The binder covered a stretch of β-sheet on an ACT domain-containing protein from Bacteroidia, along with an adjoining loop and the edge of a helix. Much of this surface was made of aliphatic and aromatic side chains, with glutamates around its rim.

The target sequence: MRQIVITISEIYLNRLSIVAEELHKEGLIITHLYEFGVIIGVAEEELIPRIRAHKEIVSLVEEKKIDIPPPYTEIQ

The starting binder, a helical minibinder of 83 residues: SEEELKKLMKYLKELRKALEELKKENPSSSLVKAFKRILKFLIKKVAKYAEEEDSEEVEELKEEAYSLAEIINEIEKEIKKEQ

Here is the predicted structure of the unmutated complex.
């Protein structure tokens, strides 16, 4: 699994929580959600290409490998 | 519009809270870069409105944006010192 930092396009910020839930259904474990359009989470490496393909994402940066998934953070 | 200026201020205020929390903990370089990218984007939008009007709302937006740039610079300095 890898930690990823996602930046969401401004045109989707009014639906950010919906976008976050869709990414969660794709297998993203969200640890932080910022209203200005940054999502931090962890995903299996095999799922990252599918997550990256979402039209709402302007940027996705992969960081360190994580062997144990972090606790799930509820979206507020 | 007035709604857009309010939304920009809301984003700047939330970014301030996020940066202040980040200062308390050891921030990752990638997260700071993501926040910096957001701030650069917000500054460009504020500058666009500043070309169109010279209002108290635009001035407040400029002041908030510059204040956040200072905070990001402080955080980047701390990251360099930890390396």
């Amino acid at each position: 699994m890898r930690q990823i930092v996602i930046t969401i396009s401004e045109i989707y910020l009014n639906r950010l929580s919906i976008v976050a839930e869709e990414l969660h259904k794709e297998g993203l474990i969200i640890t932080h959600l910022y209203e200005f359009g940054v999502i931090i989470g962890v995903a299996e490496e095999e799922l990252i290409p599918r997550i990256r393909a979402h039209k709402e994402i302007v940027s996705l940066v992969e960081e360190k490998k994580i062997d144990i998934p972090p606790p799930y953070t509820e979206i507020q | 519009s007035e709604e857009e200026l309010k939304k920009l201020m809301k984003y700047l205020k939330e970014l301030r809270k996020a940066l202040e929390e980040l200062k308390k903990e050891n921030p990752s370089s990638s997260l700071v870069k993501a926040f910096k990218r957001i701030l650069k984007f917000l500054i460009k939008k504020v500058a666009k409105y500043a070309e169109e009007e010279d209002s108290e709302e635009v001035e407040e937006l400029k002041e908030e944006a510059y204040s956040l740039a200072e905070i990001i610079n402080e955080i980047e300095k701390e990251i360099k010192k930890e390396q």

All structures and binding effects described here came from computation, and none was measured.

In the starting model, the binder's first two helices lay against the target. Binder Y11, E14, L15, A18, F35 and I38 gathered around the target's loop residue F36, while binder K10 and K45 formed salt bridges with target E35 and E10, respectively. Each mutant carried one swap in the binder and was compared with the incumbent, the best design up to that point.

The F35Y mutant was predicted to bind far more weakly than the starting design. Binder F35, on the second helix, had packed against target Y34, F36 and V38, but with tyrosine there the model could not place the binder with confidence. The only addition was a hydroxyl, which suggested that this greasy site lacked either room or a hydrogen-bond partner for it.

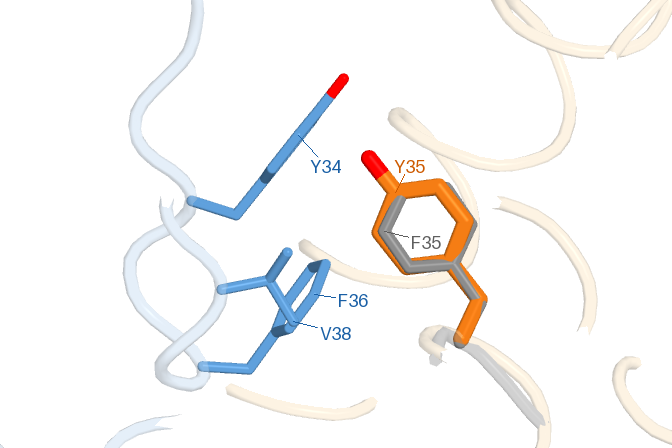
F35Y laid onto the earlier pose beside target Y34, F36 and V38, with the old side chain gray, the new one orange and target residues blue. These views use one predicted model apiece and draw its polar contacts as dashes; the description keeps to bonds found in a majority of the models.

K45R left predicted binding essentially unchanged. The lysine, farther along the second helix, had paired with target E10, whereas the arginine kept the charge but held no lasting contact. That salt bridge was probably worth little, as is common for ion pairs exposed to water. The starting design remained the incumbent.

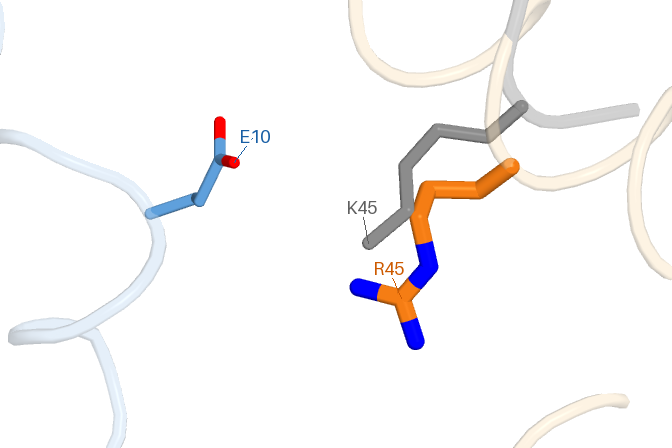
K45R with target E10.

With S67R, the mutant was expected to be neither a stronger nor a weaker binder. This position lay on the binder's third helix, and neither serine nor the much longer arginine engaged the target steadily from there.

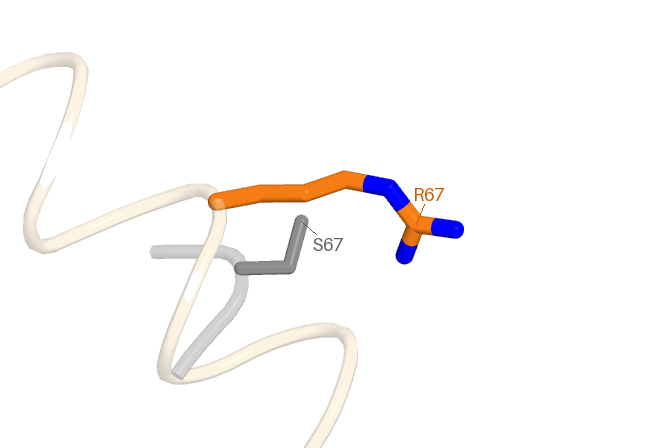
S67R, with no target residue close enough to be drawn.

E14I made no appreciable difference to predicted binding. On the first helix, binder E14 had packed against target E35 and F36 and hydrogen-bonded to the E35 backbone, at the price of bringing two negative charges together. Isoleucine kept only the F36 contact, and binder F35 lost touch with target V38. Relief from the repulsion may have offset these losses.

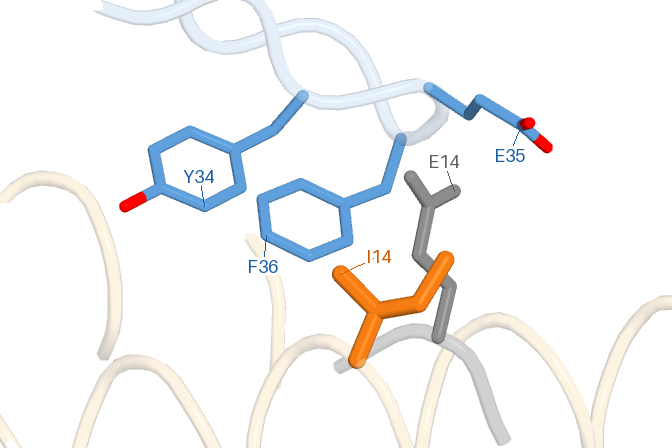
E14I with target Y34, E35 and F36.

The L15W mutant was predicted to bind about as tightly as the incumbent. The first-helix leucine had rested on target F36, but tryptophan met target Y34, I68 and P69, and the binder adopted a different pose. The large ring thus seemed to bring another arrangement with no net advantage, and the swap was not kept.

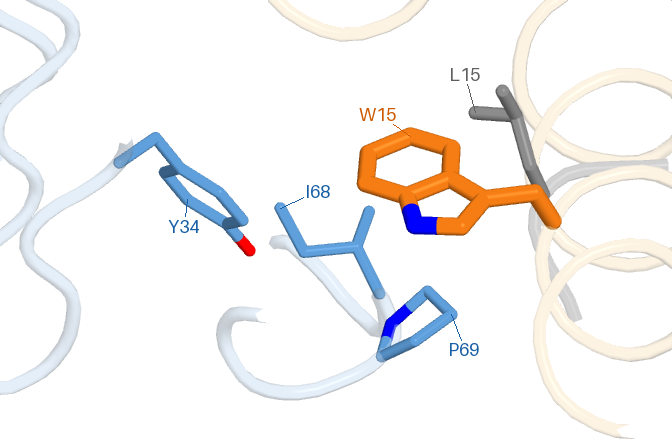
L15W with target Y34, I68 and P69, the old binder laid onto the new pose.

K10R gave a mutant that was predicted to bind more tightly. The lysine on the binder's first helix had formed a salt bridge with target E35; arginine preserved it and also packed against that glutamate. Its longer reach and broad, flat guanidinium group plausibly allowed a closer fit along the target's loop. This mutant became the incumbent, and R10 was carried forward.

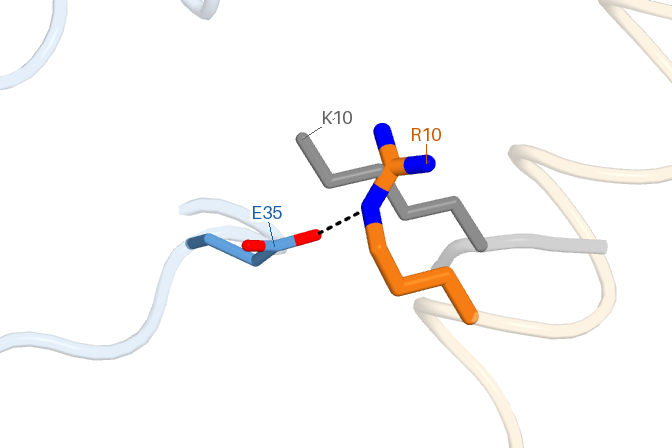
K10R with target E35.

Adding R37F was expected to yield a binder of much the same strength. Binder R37, on the second helix, had only grazed target T7 and S59. Phenylalanine settled against T7, but binder L31 lost a contact it had been making with target V5. Packing gained in one place may have been paid for in another, and the arginine stayed.

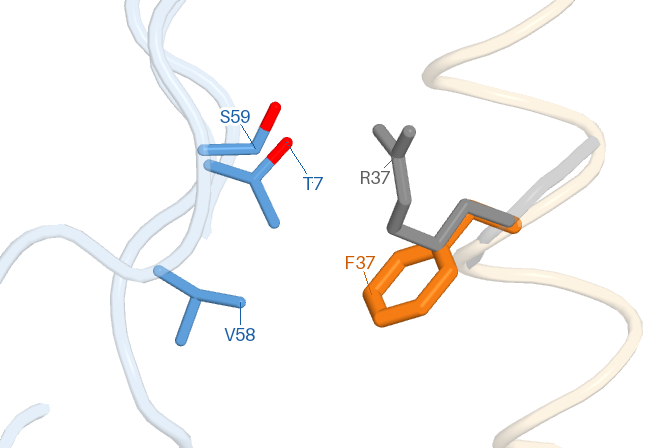
R37F with target T7, V58 and S59.

The Y11N mutant was expected to be a much weaker binder. From the first helix, the tyrosine had spanned target L13, E35 and F36, covering both the helix edge and the loop. With asparagine, no reliable pose emerged. A short, polar amide presumably could not replace the ring's broad contact with leucine and phenylalanine.

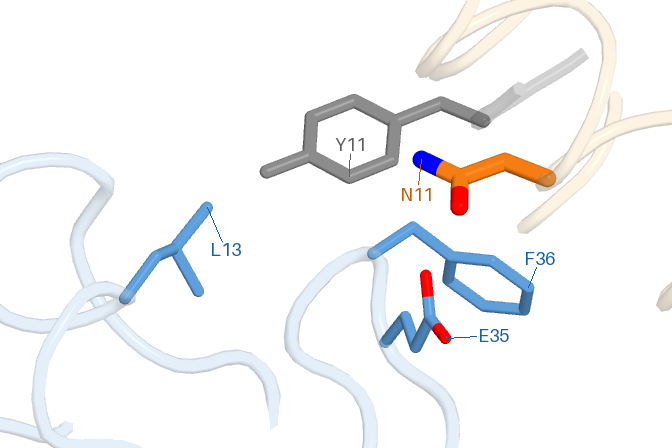
Y11N with target L13, E35 and F36.

F35H was likewise predicted to bind far more weakly. The binder's contacts from this position to target Y34, F36 and V38 gave way to an uncertain placement of the whole chain. Histidine is flat and aromatic, but smaller than phenylalanine and more polar. Taken with the tyrosine result, this implied that having a ring was not enough.

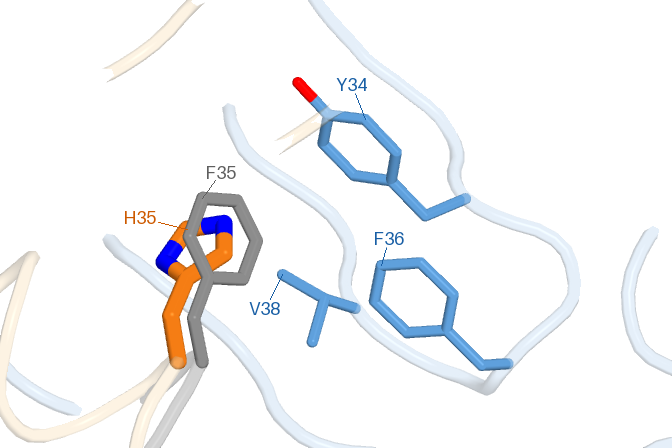
F35H laid onto the earlier pose, with target Y34, F36 and V38.

Y11K brought a large drop in predicted binding strength. Lysine might in principle have paired with target E35, but the tyrosine's packing on target L13, E35 and F36 was removed and no dependable pose took its place. Neither a short amide nor a long, charged chain had stood in for the tyrosine, pointing to its aromatic surface as the likely requirement.

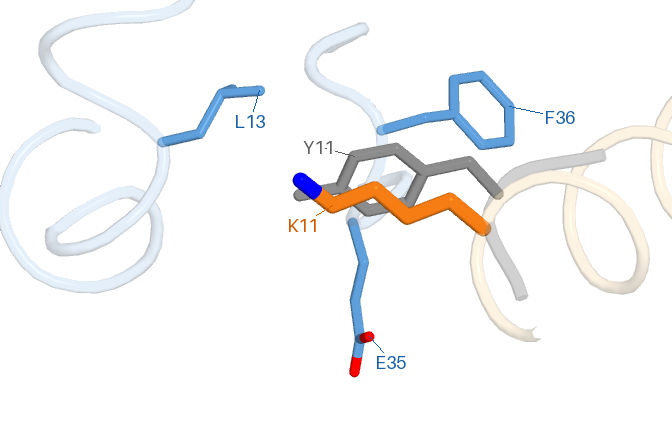
Y11K with target L13, E35 and F36.

For E14R, the prediction was much weaker binding. In the incumbent, binder E14 packed against target Y34, E35 and F36 and hydrogen-bonded to the E35 backbone. Reversing its charge removed the repulsion from E35 on paper, yet the mutant could not be positioned with confidence. Since isoleucine had been tolerated, losing the hydrogen bond was an unlikely explanation. Arginine may have been too long, or too close to the positive charge of binder R10, one helical turn away.

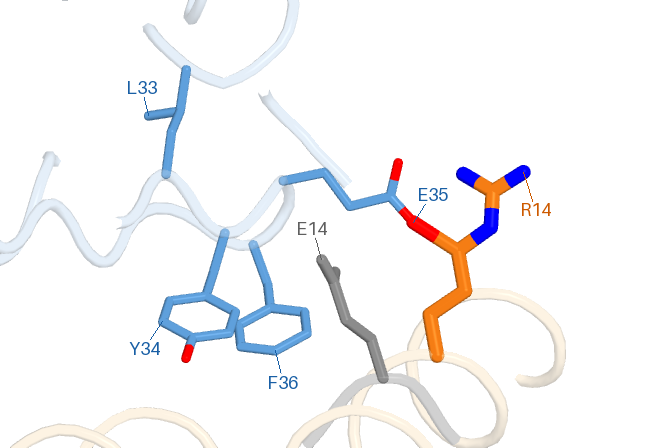
E14R with target L33, Y34, E35 and F36.

The S30A mutant was expected to be a stronger binder than the incumbent. Near the start of the second helix, the serine had hydrogen-bonded to target E63. Alanine packed against target V5, V61 and E63, and a hydrogen bond to E63 was now made through the backbone. Dropping the hydroxyl apparently let this end of the helix nestle against the valines, and alanine's preference for helices may also have helped. The new incumbent carried both K10R and S30A.

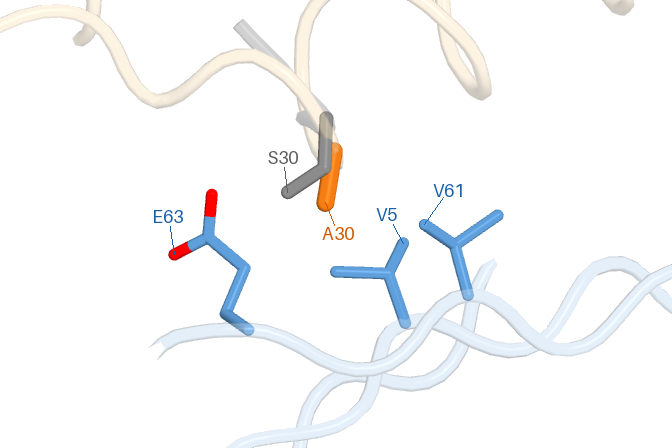
S30A with target V5, V61 and E63.

E14L was predicted to bind neither more tightly nor more weakly. Leucine retained the packing on target E35 and F36 but gave up the Y34 contact and the hydrogen bond. Binder R10 also stopped packing on target E35, and binder Y11 on target L13. As with isoleucine, removing the like-charge pairing may have balanced the lost contacts, so the glutamate was retained.

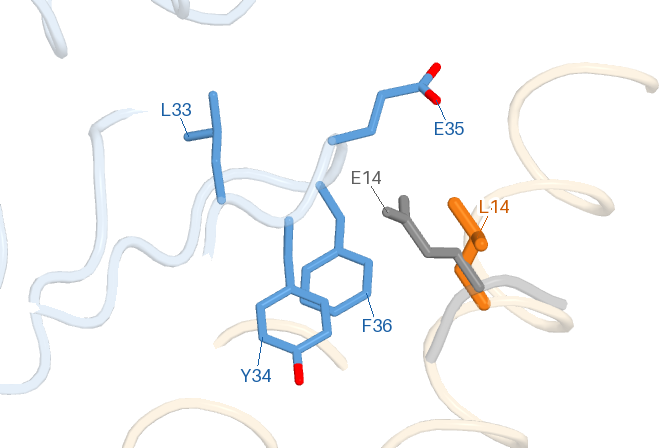
E14L with target L33, Y34, E35 and F36.

With F35L, the design was expected to be a far weaker binder. Phenylalanine's fit against target Y34, F36 and V38 was lost, and the model found no convincing pose for the mutant. Leucine is thoroughly nonpolar, so polarity alone could not account for the sensitivity of this position. The site appeared to need phenylalanine's size and flat shape as well as its greasiness.

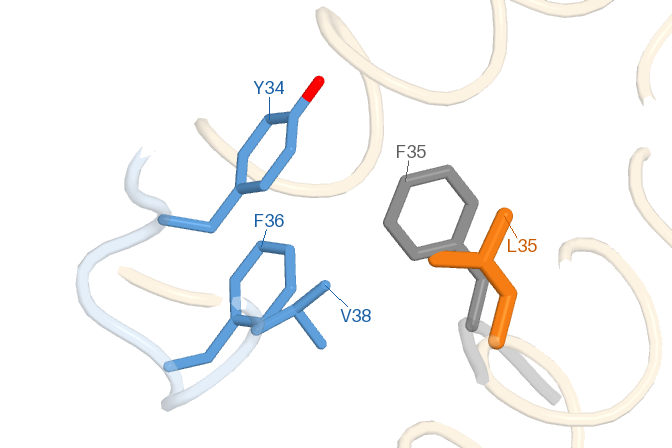
F35L laid onto the earlier pose, with target Y34, F36 and V38.

A30V left the predicted strength of binding about where it was. Valine touched the same target residues as alanine, V5, V61 and E63, but the backbone hydrogen bond to E63 disappeared. The site evidently accepted a somewhat larger nonpolar group without rewarding it, and alanine stayed in the incumbent.

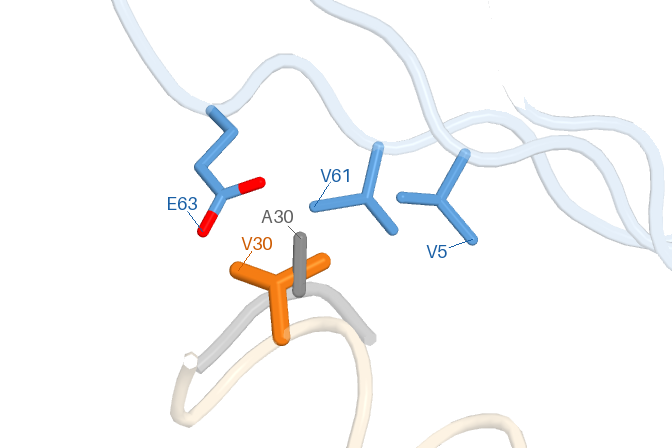
A30V with target V5, V61 and E63.

The I38F mutant was predicted to bind much more weakly. Binder I38, one turn along from binder F35, had packed against target F36 and V38, and with phenylalanine in its place the pose became unreliable. Both side chains are hydrophobic, so shape was the likelier problem: a rigid ring may not have fitted the space that the compact, branched isoleucine filled.

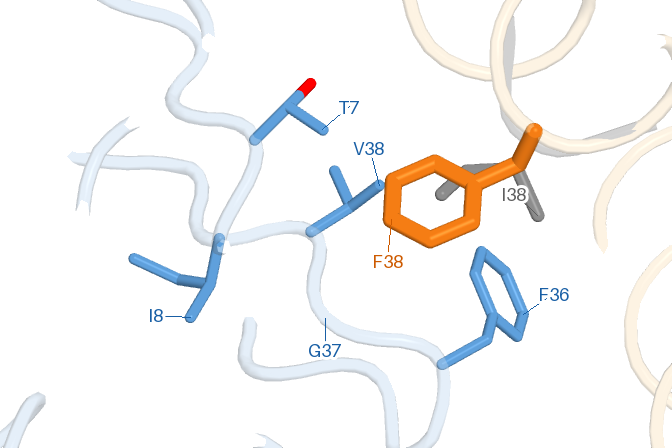
I38F with target T7, I8, F36, G37 and V38.

L31R was expected to make a stronger binder. The leucine, early in the second helix, had packed on target V5 and I40. Arginine gave up V5, kept I40 and added a salt bridge with target E63. This suited a border between nonpolar and acidic surface, where the hydrocarbon stem could probably do part of leucine's job while the charged tip reached the glutamate. The swap joined K10R and S30A in the incumbent.

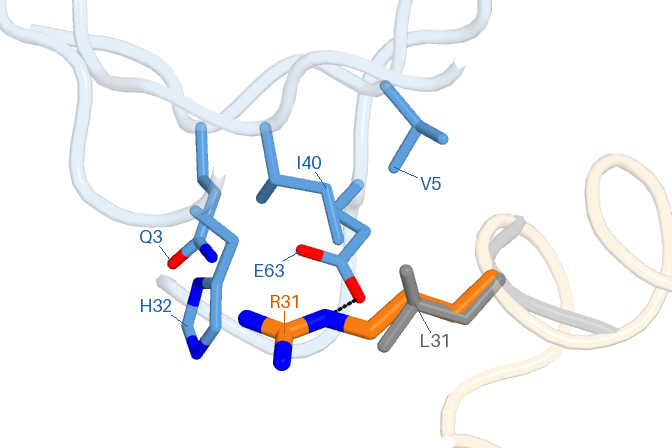
L31R with target Q3, V5, H32, I40 and E63.

Tried again in this new background, F35L was once more predicted to bind far more weakly. This time a pose was obtained, in which leucine touched target F36 but no longer Y34 or V38, and binder Y11 lost target L13. New hydrogen bonds ran from binder E21 to target Y34 and from binder E25 to target H32. These peripheral gains apparently could not make up for poorer packing in the center, and phenylalanine stayed.

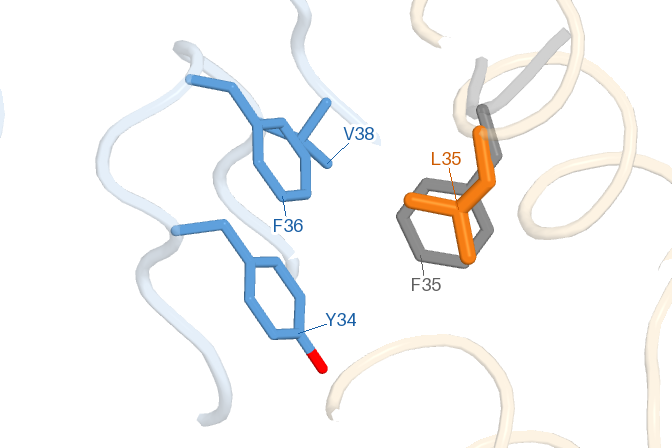
F35L with target Y34, F36 and V38.

The best design overall therefore carried K10R, S30A and L31R. It was predicted to bind far more tightly than the starting design, and its interface was modelled with confidence. In that model, target E63 was held by the salt bridge from binder R31, a hydrogen bond from binder S28 and packing from binder A30, which also rested on target V61.

Its sequence: SEEELKKLMRYLKELRKALEELKKENPSSARVKAFKRILKFLIKKVAKYAEEEDSEEVEELKEEAYSLAEIINEIEKEIKKEQ

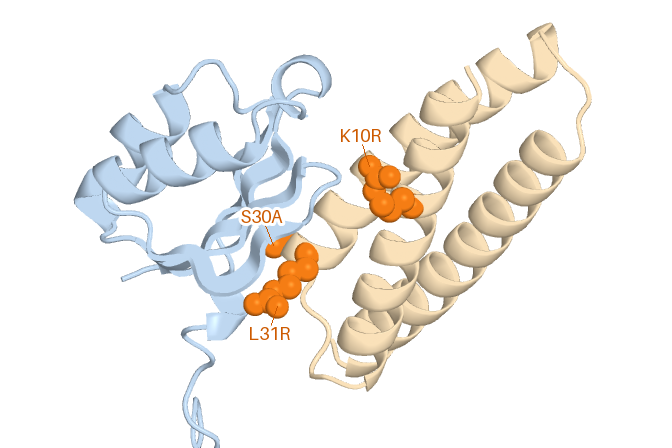
The whole final complex, with the target pale blue, the binder pale orange and the side chains that differ from the start as orange spheres.

Above all, the predictions favored a closely fitted hydrophobic core around target F36 and its neighbors Y34, V38 and L13. On the binder, that meant phenylalanine at 35, tyrosine at 11 and isoleucine at 38, with leucine at 15 alongside. The swaps to avoid were those that made position 35 more polar or smaller, replaced the ring at 11 with a polar or charged chain, or put a bulky ring at 38.

Around that core, the predictions favored arginine at binder positions 10 and 31, where it could both pack and pair with a glutamate, target E35 and E63 respectively. They also favored a small nonpolar residue at binder position 30, facing target V61. Positive charge was not welcome everywhere on this acidic rim: arginine offered no modelled gain at binder positions 45 or 67 and was strongly disfavored at 14, where glutamate, isoleucine or leucine served about equally well.